Design review of a minibinder against a DUF2147 domain-containing protein

The binder covers a patch of strands and neighboring loops on a DUF2147 domain-containing protein. The strands offer mostly aliphatic and aromatic side chains, while the loops mix hydrophobic, polar and charged ones. All structures here are computed, and each verdict on binding is predicted from the modeled interface, not measured.

Target sequence: MRALITALALTASLASAQTPPVASPYAALAGEWSVDLRVALTDPAYSKAMVLNIGTDRAITGSFYDSEILAGRAGTAQGRQCVAFRTTDGQGMYHSSACLIDGKMVGQTWAEGRNFVLPWTATRK

Starting binder, 69 residues: MPTYEEIKAEVAKFPGGIVSQLNLNMMIAGFLADQSDEDGDAWYKRYFEQDKDDPEKWRLVPEEEARRR

Predicted starting complex, target first:
Amino acid sequence: MRALITALALTASLASAQTPPVASPYAALAGEWSVDLRVALTDPAYSKAMVLNIGTDRAITGSFYDSEILAGRAGTAQGRQCVAFRTTDGQGMYHSSACLIDGKMVGQTWAEGRNFVLPWTATRK
Amino acid sequence: MPTYEEIKAEVAKFPGGIVSQLNLNMMIAGFLADQSDEDGDAWYKRYFEQDKDDPEKWRLVPEEEARRR
């Protein structure tokens, strides 16, 4: 009999519309980080906040060293997820980059026109 | 180890000769890349003094004073 064709079976296919949201590929990089800016780990504590908002277009907004991120991007290659961005504080234009390694950001900052780089690590807040 | 003149030339890049803690740390990391942490600690204490009004700002001391430290 044709009538029992079981329109009921139809409802099962719509369950696929309940697929969980796809996780952002940059969720592990985003958020609030405490950046350790000490030269030696035995020095007195010196940390600054890094706040990263990362869009699906890989653009970064937020702050580092109490300064607005002027331009930035996230990227992934060779099994690493990384960020790079610029800030300024009136003493210089700073270029920072970092990659996520074992749950920490491992990175560095370079001030434009200067000869030196400061390597640093960051832990999620 | 950098000479006093090399340090002075780098500090001259900063307005008023006032160096932020971030940039002092960058100088230590750069100038003293092959030195121990103890040598880095002694180095900045010899050549720099903290600003009276801002603990995150530093100035190069005069050469004669650096020699005495």

The binder's second helix supplies most of the starting interface. Its Leu22 lies against target Leu37, Tyr65 and Tyr94, its Met26 rests on the strands, and its Asn23 and Asn25 form hydrogen bonds with the target. The starting design is the initial running best.

With A42G, the binder is predicted to hold the target about as tightly as the running best does. Neither alanine nor glycine at this third-helix position keeps contact with the target, so the methyl group seems dispensable. Alanine stays.

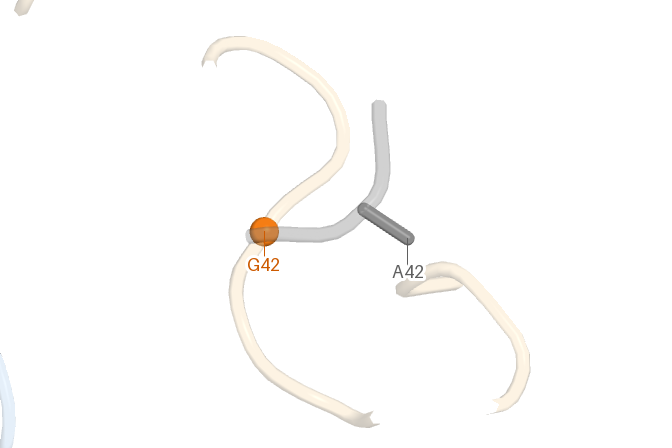
A42G, with no target residue near enough to draw; close-ups show the old side chain in gray, the new in orange and target residues in blue. The close-ups each come from a single predicted structure, whose polar contacts are dashed; the discussion ignores those that don't recur across predictions.

Against the running best, Y44R raises predicted affinity and is carried forward. Neither side chain touches the target steadily from this spot in the third helix. Elsewhere, binder Leu22 gains a backbone hydrogen bond to target Tyr46 and binder Met26 reaches target Thr109, while binder Asn25 leaves target Leu118. No direct contact explains the gain.

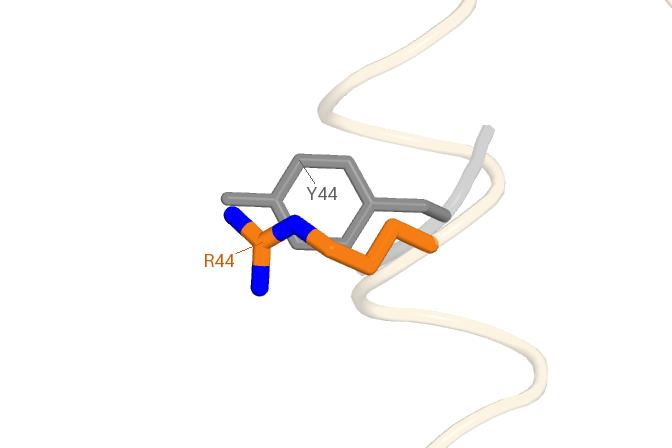
Y44R, with no target residue near enough to draw.

After D41T, predicted affinity holds, and the running best is unchanged. The third-helix aspartate has no lasting target contact, and threonine only grazes target Asp43. Removing a negative charge near that acid might seem helpful, but brings no clear benefit.

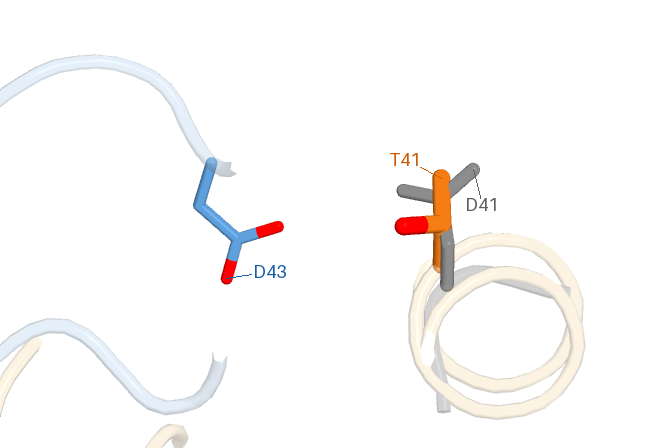
D41T with target Asp43.

For the Q35P variant, modeled binding strength stays about level. Proline in this binder loop meets target Val39, where glutamine makes no steady contact, but the added packing appears to count for little. Glutamine stays.

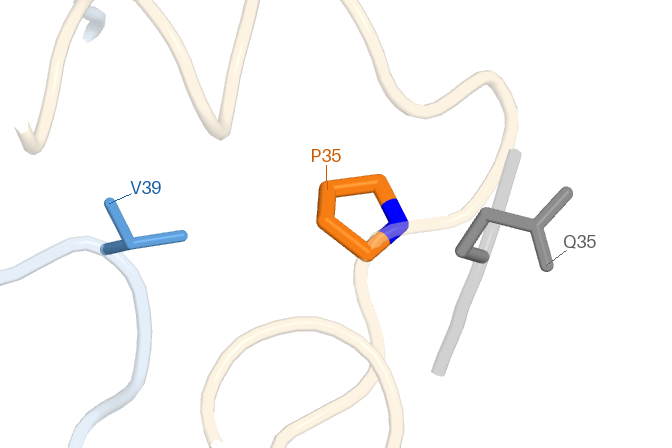
Q35P with target Val39.

In the model, E56I looks like a downgrade. The glutamate, in a binder loop, lies against target Tyr46 and forms a salt bridge with target Lys48. Isoleucine gives up both and merely brushes target Tyr65, which probably accounts for the decline.

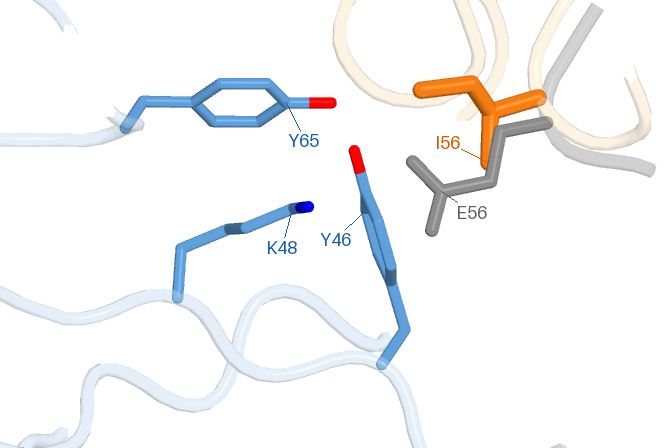
E56I with target Tyr46, Lys48 and Tyr65.

With E56W present, predicted binding appears diminished. Tryptophan keeps the contact with target Tyr46 but cannot form the salt bridge to Lys48. This suggests that packing alone does not make up for the negative charge.

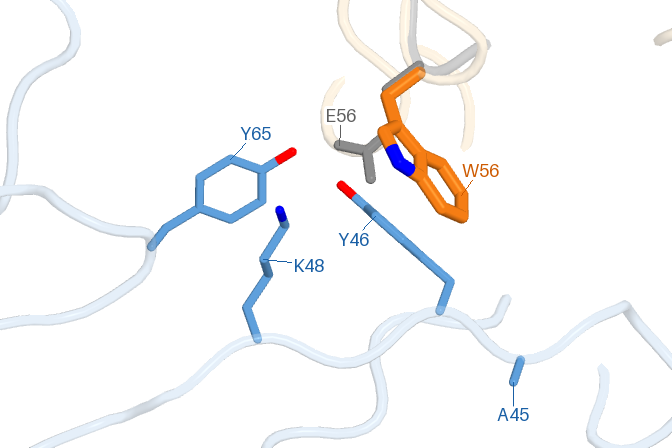
E56W with target Ala45, Tyr46, Lys48 and Tyr65.

The N25H design is predicted to bind far more loosely than the running best. From the second helix, asparagine hydrogen-bonds to the backbone of target Leu37 and sits against Val39. Histidine yields no reliable model of the complex. A backbone partner demands precise geometry, which the larger ring probably cannot match.

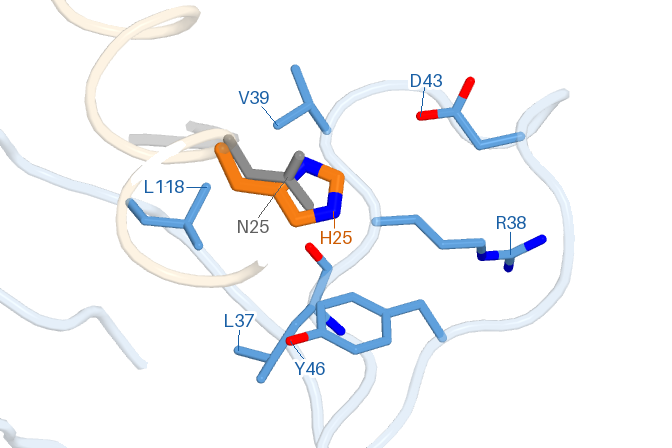
N25H with target Leu37, Arg38, Val39, Asp43, Tyr46 and Leu118.

Relative to the running best, A29G lowers computed affinity. This second-helix alanine lightly touches target Val117 and Leu118, whereas glycine only skims Val39, and binder Leu22 loses its backbone bond to target Tyr46. Glycine may leave a small gap or loosen the main contact helix.

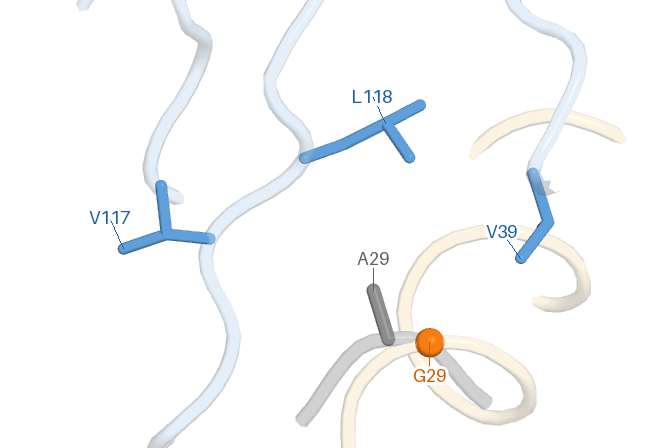
A29G with target Val39, Val117 and Leu118.

Following N23D, expected affinity holds. Aspartate preserves this second-helix position's hydrogen bond to target Tyr94, leans on that residue and adds a salt bridge to target Arg114. It also brings negative charge close to target Asp89, so attraction and repulsion may cancel. Asparagine stays.

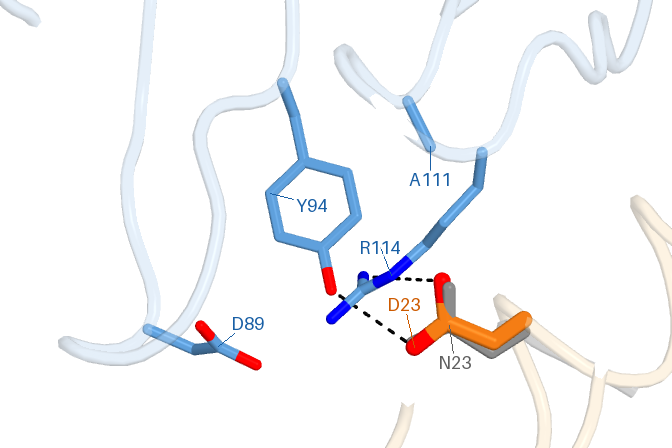
N23D with target Asp89, Tyr94, Ala111 and Arg114.

For the G30L variant, predicted binding strength shrinks. Glycine in the second helix scarcely reaches target Phe116. Leucine settles against that ring, but binder Glu10 and Phe31 both lose contact with it, and the bond from binder Leu22 to target Tyr46 goes too. The new side chain seems to displace more than it adds.

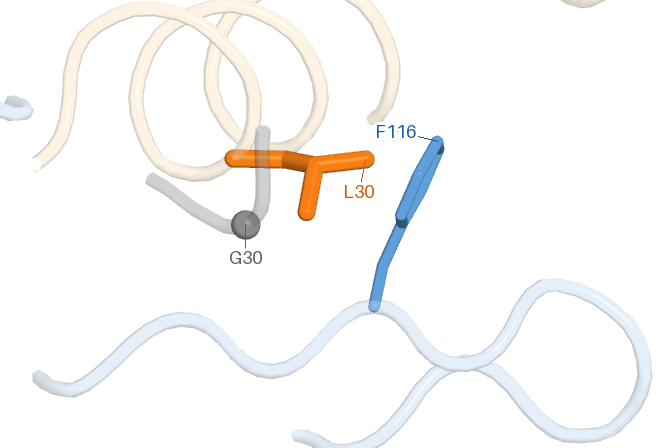
G30L with target Phe116.

Checked computationally, M27I looks like a wash. Both side chains reach target Phe116 from the second helix, suggesting that either hydrophobic shape serves. Binder Glu56 gains hydrogen bonds to target Tyr46 and Tyr65, while binder Leu22 loses its bond to Tyr46. Methionine stays.

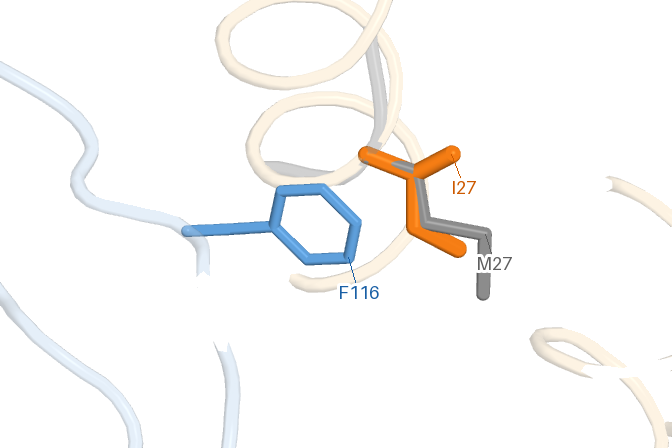
M27I with target Phe116.

In the presence of N25W, modeled binding appears greatly diminished. The complex cannot be placed with confidence, so the new contacts are unknown. As with histidine, a ring is probably too large for the spot where asparagine meets the backbone of target Leu37.

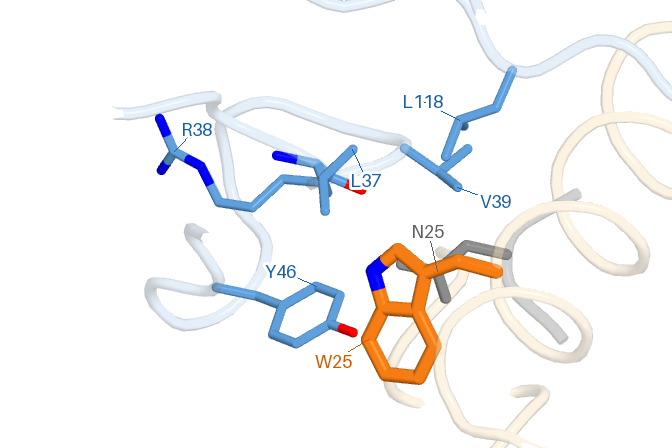
N25W with target Leu37, Arg38, Val39, Tyr46 and Leu118.

With N23W, the binder is expected to hold the target much more loosely. No dependable bound arrangement emerges. Asparagine and aspartate both hydrogen-bond to target Tyr94 and fare alike, so this site probably needs a compact polar group.

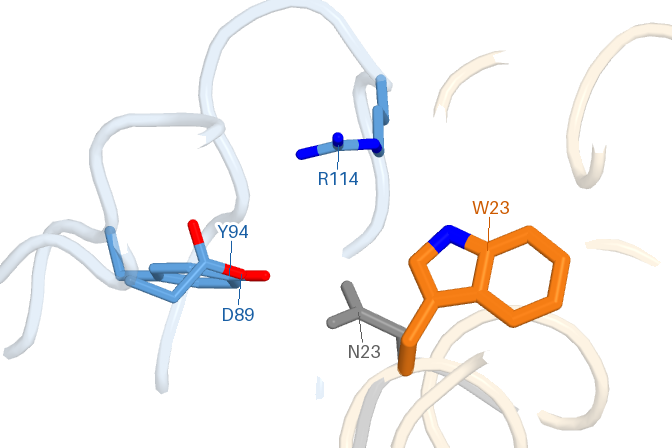
N23W with target Asp89, Tyr94 and Arg114.

Compared with the running best, G30N keeps predicted affinity at baseline. Asparagine contacts target Phe116 more fully than glycine and hydrogen-bonds to the backbone of target Val117. These gains may be offset as binder Leu22 loses its bond to target Tyr46 and binder Asp37 leaves target Ala40. Glycine stays.

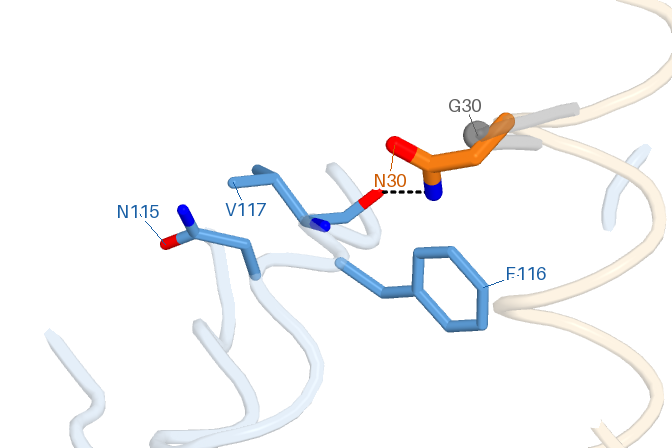
G30N with target Asn115, Phe116 and Val117.

After P15H, computed affinity is about unchanged. Proline in this binder loop just brushes target Gln91, and histidine lies more fully against it. Closer contact with that polar loop residue seems to add little, and proline stays.

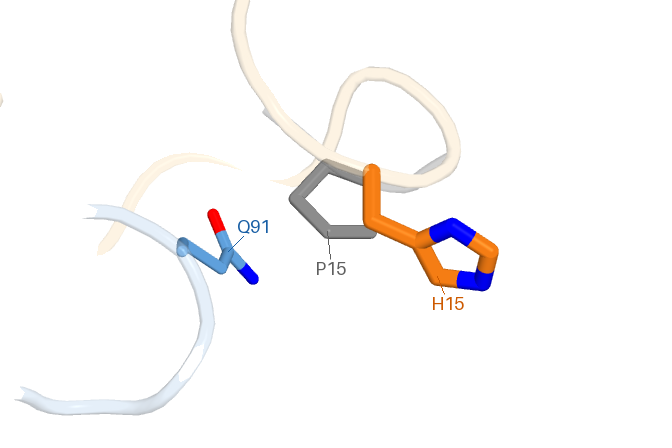
P15H with target Gln91.

For the G30R variant, expected binding strength falls. Unlike glycine, arginine rests on target Phe116 and hydrogen-bonds to the backbone of target Arg114, but binder Phe31 loses its contact with Phe116. The bond from binder Leu22 to target Tyr46 also goes, as it does with the tolerated asparagine. The Phe31 loss, shared with leucine but not asparagine, is therefore the likelier cause.

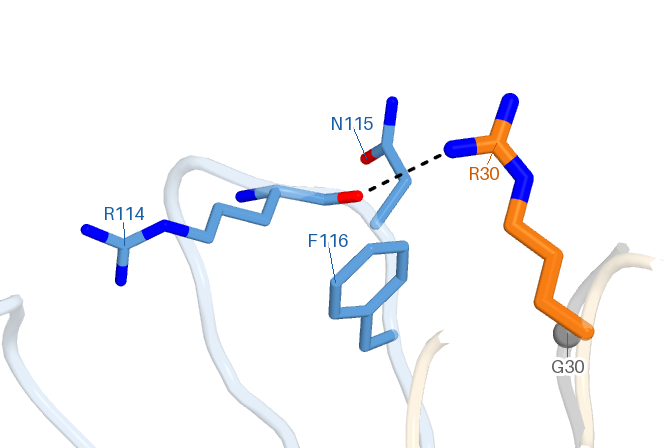
G30R with target Arg114, Asn115 and Phe116.

As modeled, M26W looks like a severe downgrade. Methionine extends from the second helix across target Thr109, Trp110, Ala111, Phe116 and Leu118, while tryptophan gives no trustworthy complex. A flexible chain can plausibly follow this strand surface where a rigid double ring cannot.

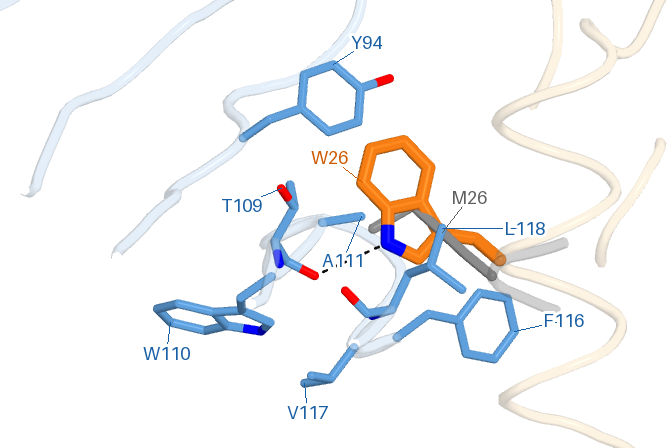
M26W with target Tyr94, Thr109, Trp110, Ala111, Phe116, Val117 and Leu118.

With E56R in place, predicted binding appears weakened. The bound arrangement is too uncertain to read contacts from, though a positive charge could repel target Lys48. Isoleucine, tryptophan and arginine all remove the acid that pairs with that lysine, and all fare worse.

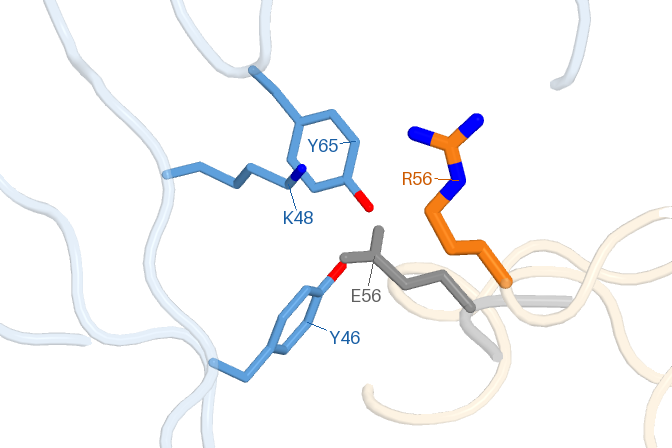
E56R with target Tyr46, Lys48 and Tyr65.

The G40K design is predicted to bind far more tightly and becomes the running best. Glycine has no steady target contact here in the third helix, and lysine only grazes target Val39. One turn along, however, binder Arg44 now forms a salt bridge with target Asp43, and in the second helix Asn25 regains target Leu118. Lysine favors a helix more than glycine does, so it may act indirectly by steadying this segment and positioning the arginine.

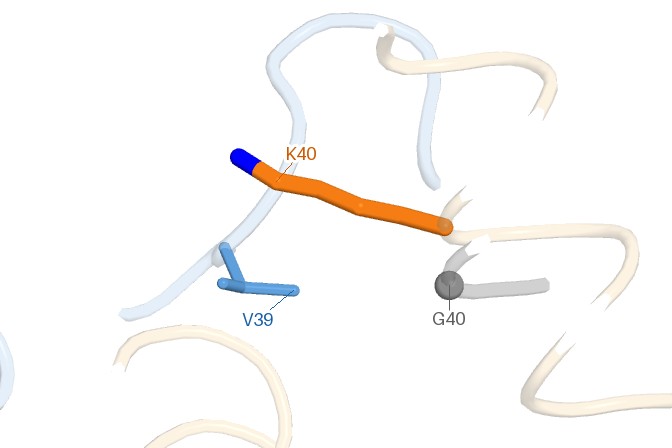
G40K with target Val39.

The best design overall carries Y44R and G40K. It ranks far above the start in predicted binding, and its interface is modeled with confidence.

Final binder sequence: MPTYEEIKAEVAKFPGGIVSQLNLNMMIAGFLADQSDEDKDAWRKRYFEQDKDDPEKWRLVPEEEARRR

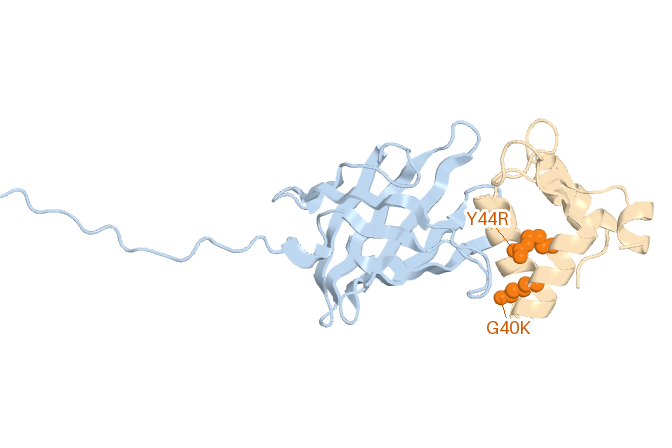
The final complex, with the target in pale blue, the binder in pale orange and the Y44R and G40K side chains as orange spheres.

For this target, the predictions favor an interface built on the binder's second helix. They call for a flexible hydrophobic Met26 on the target's strands, Asn25 against the backbone of target Leu37, and a compact polar residue, asparagine or aspartate, at position 23 beside target Tyr94. Binder Leu22 and Ile28 add hydrophobic packing, though neither is varied here. Position 27 accepts methionine or isoleucine, position 29 prefers alanine to glycine, and position 30 takes glycine or asparagine, which leave binder Phe31 against target Phe116.

Around that core, the predictions favor binder Glu56 opposite target Lys48, and binder Lys40 together with Arg44, which pairs with target Asp43. The lysine is assessed only with the arginine present, so its value alone is unknown. They argue most strongly against large rings at binder positions 23, 25 and 26, and also against leucine or arginine at 30 and loss of the acid at 56.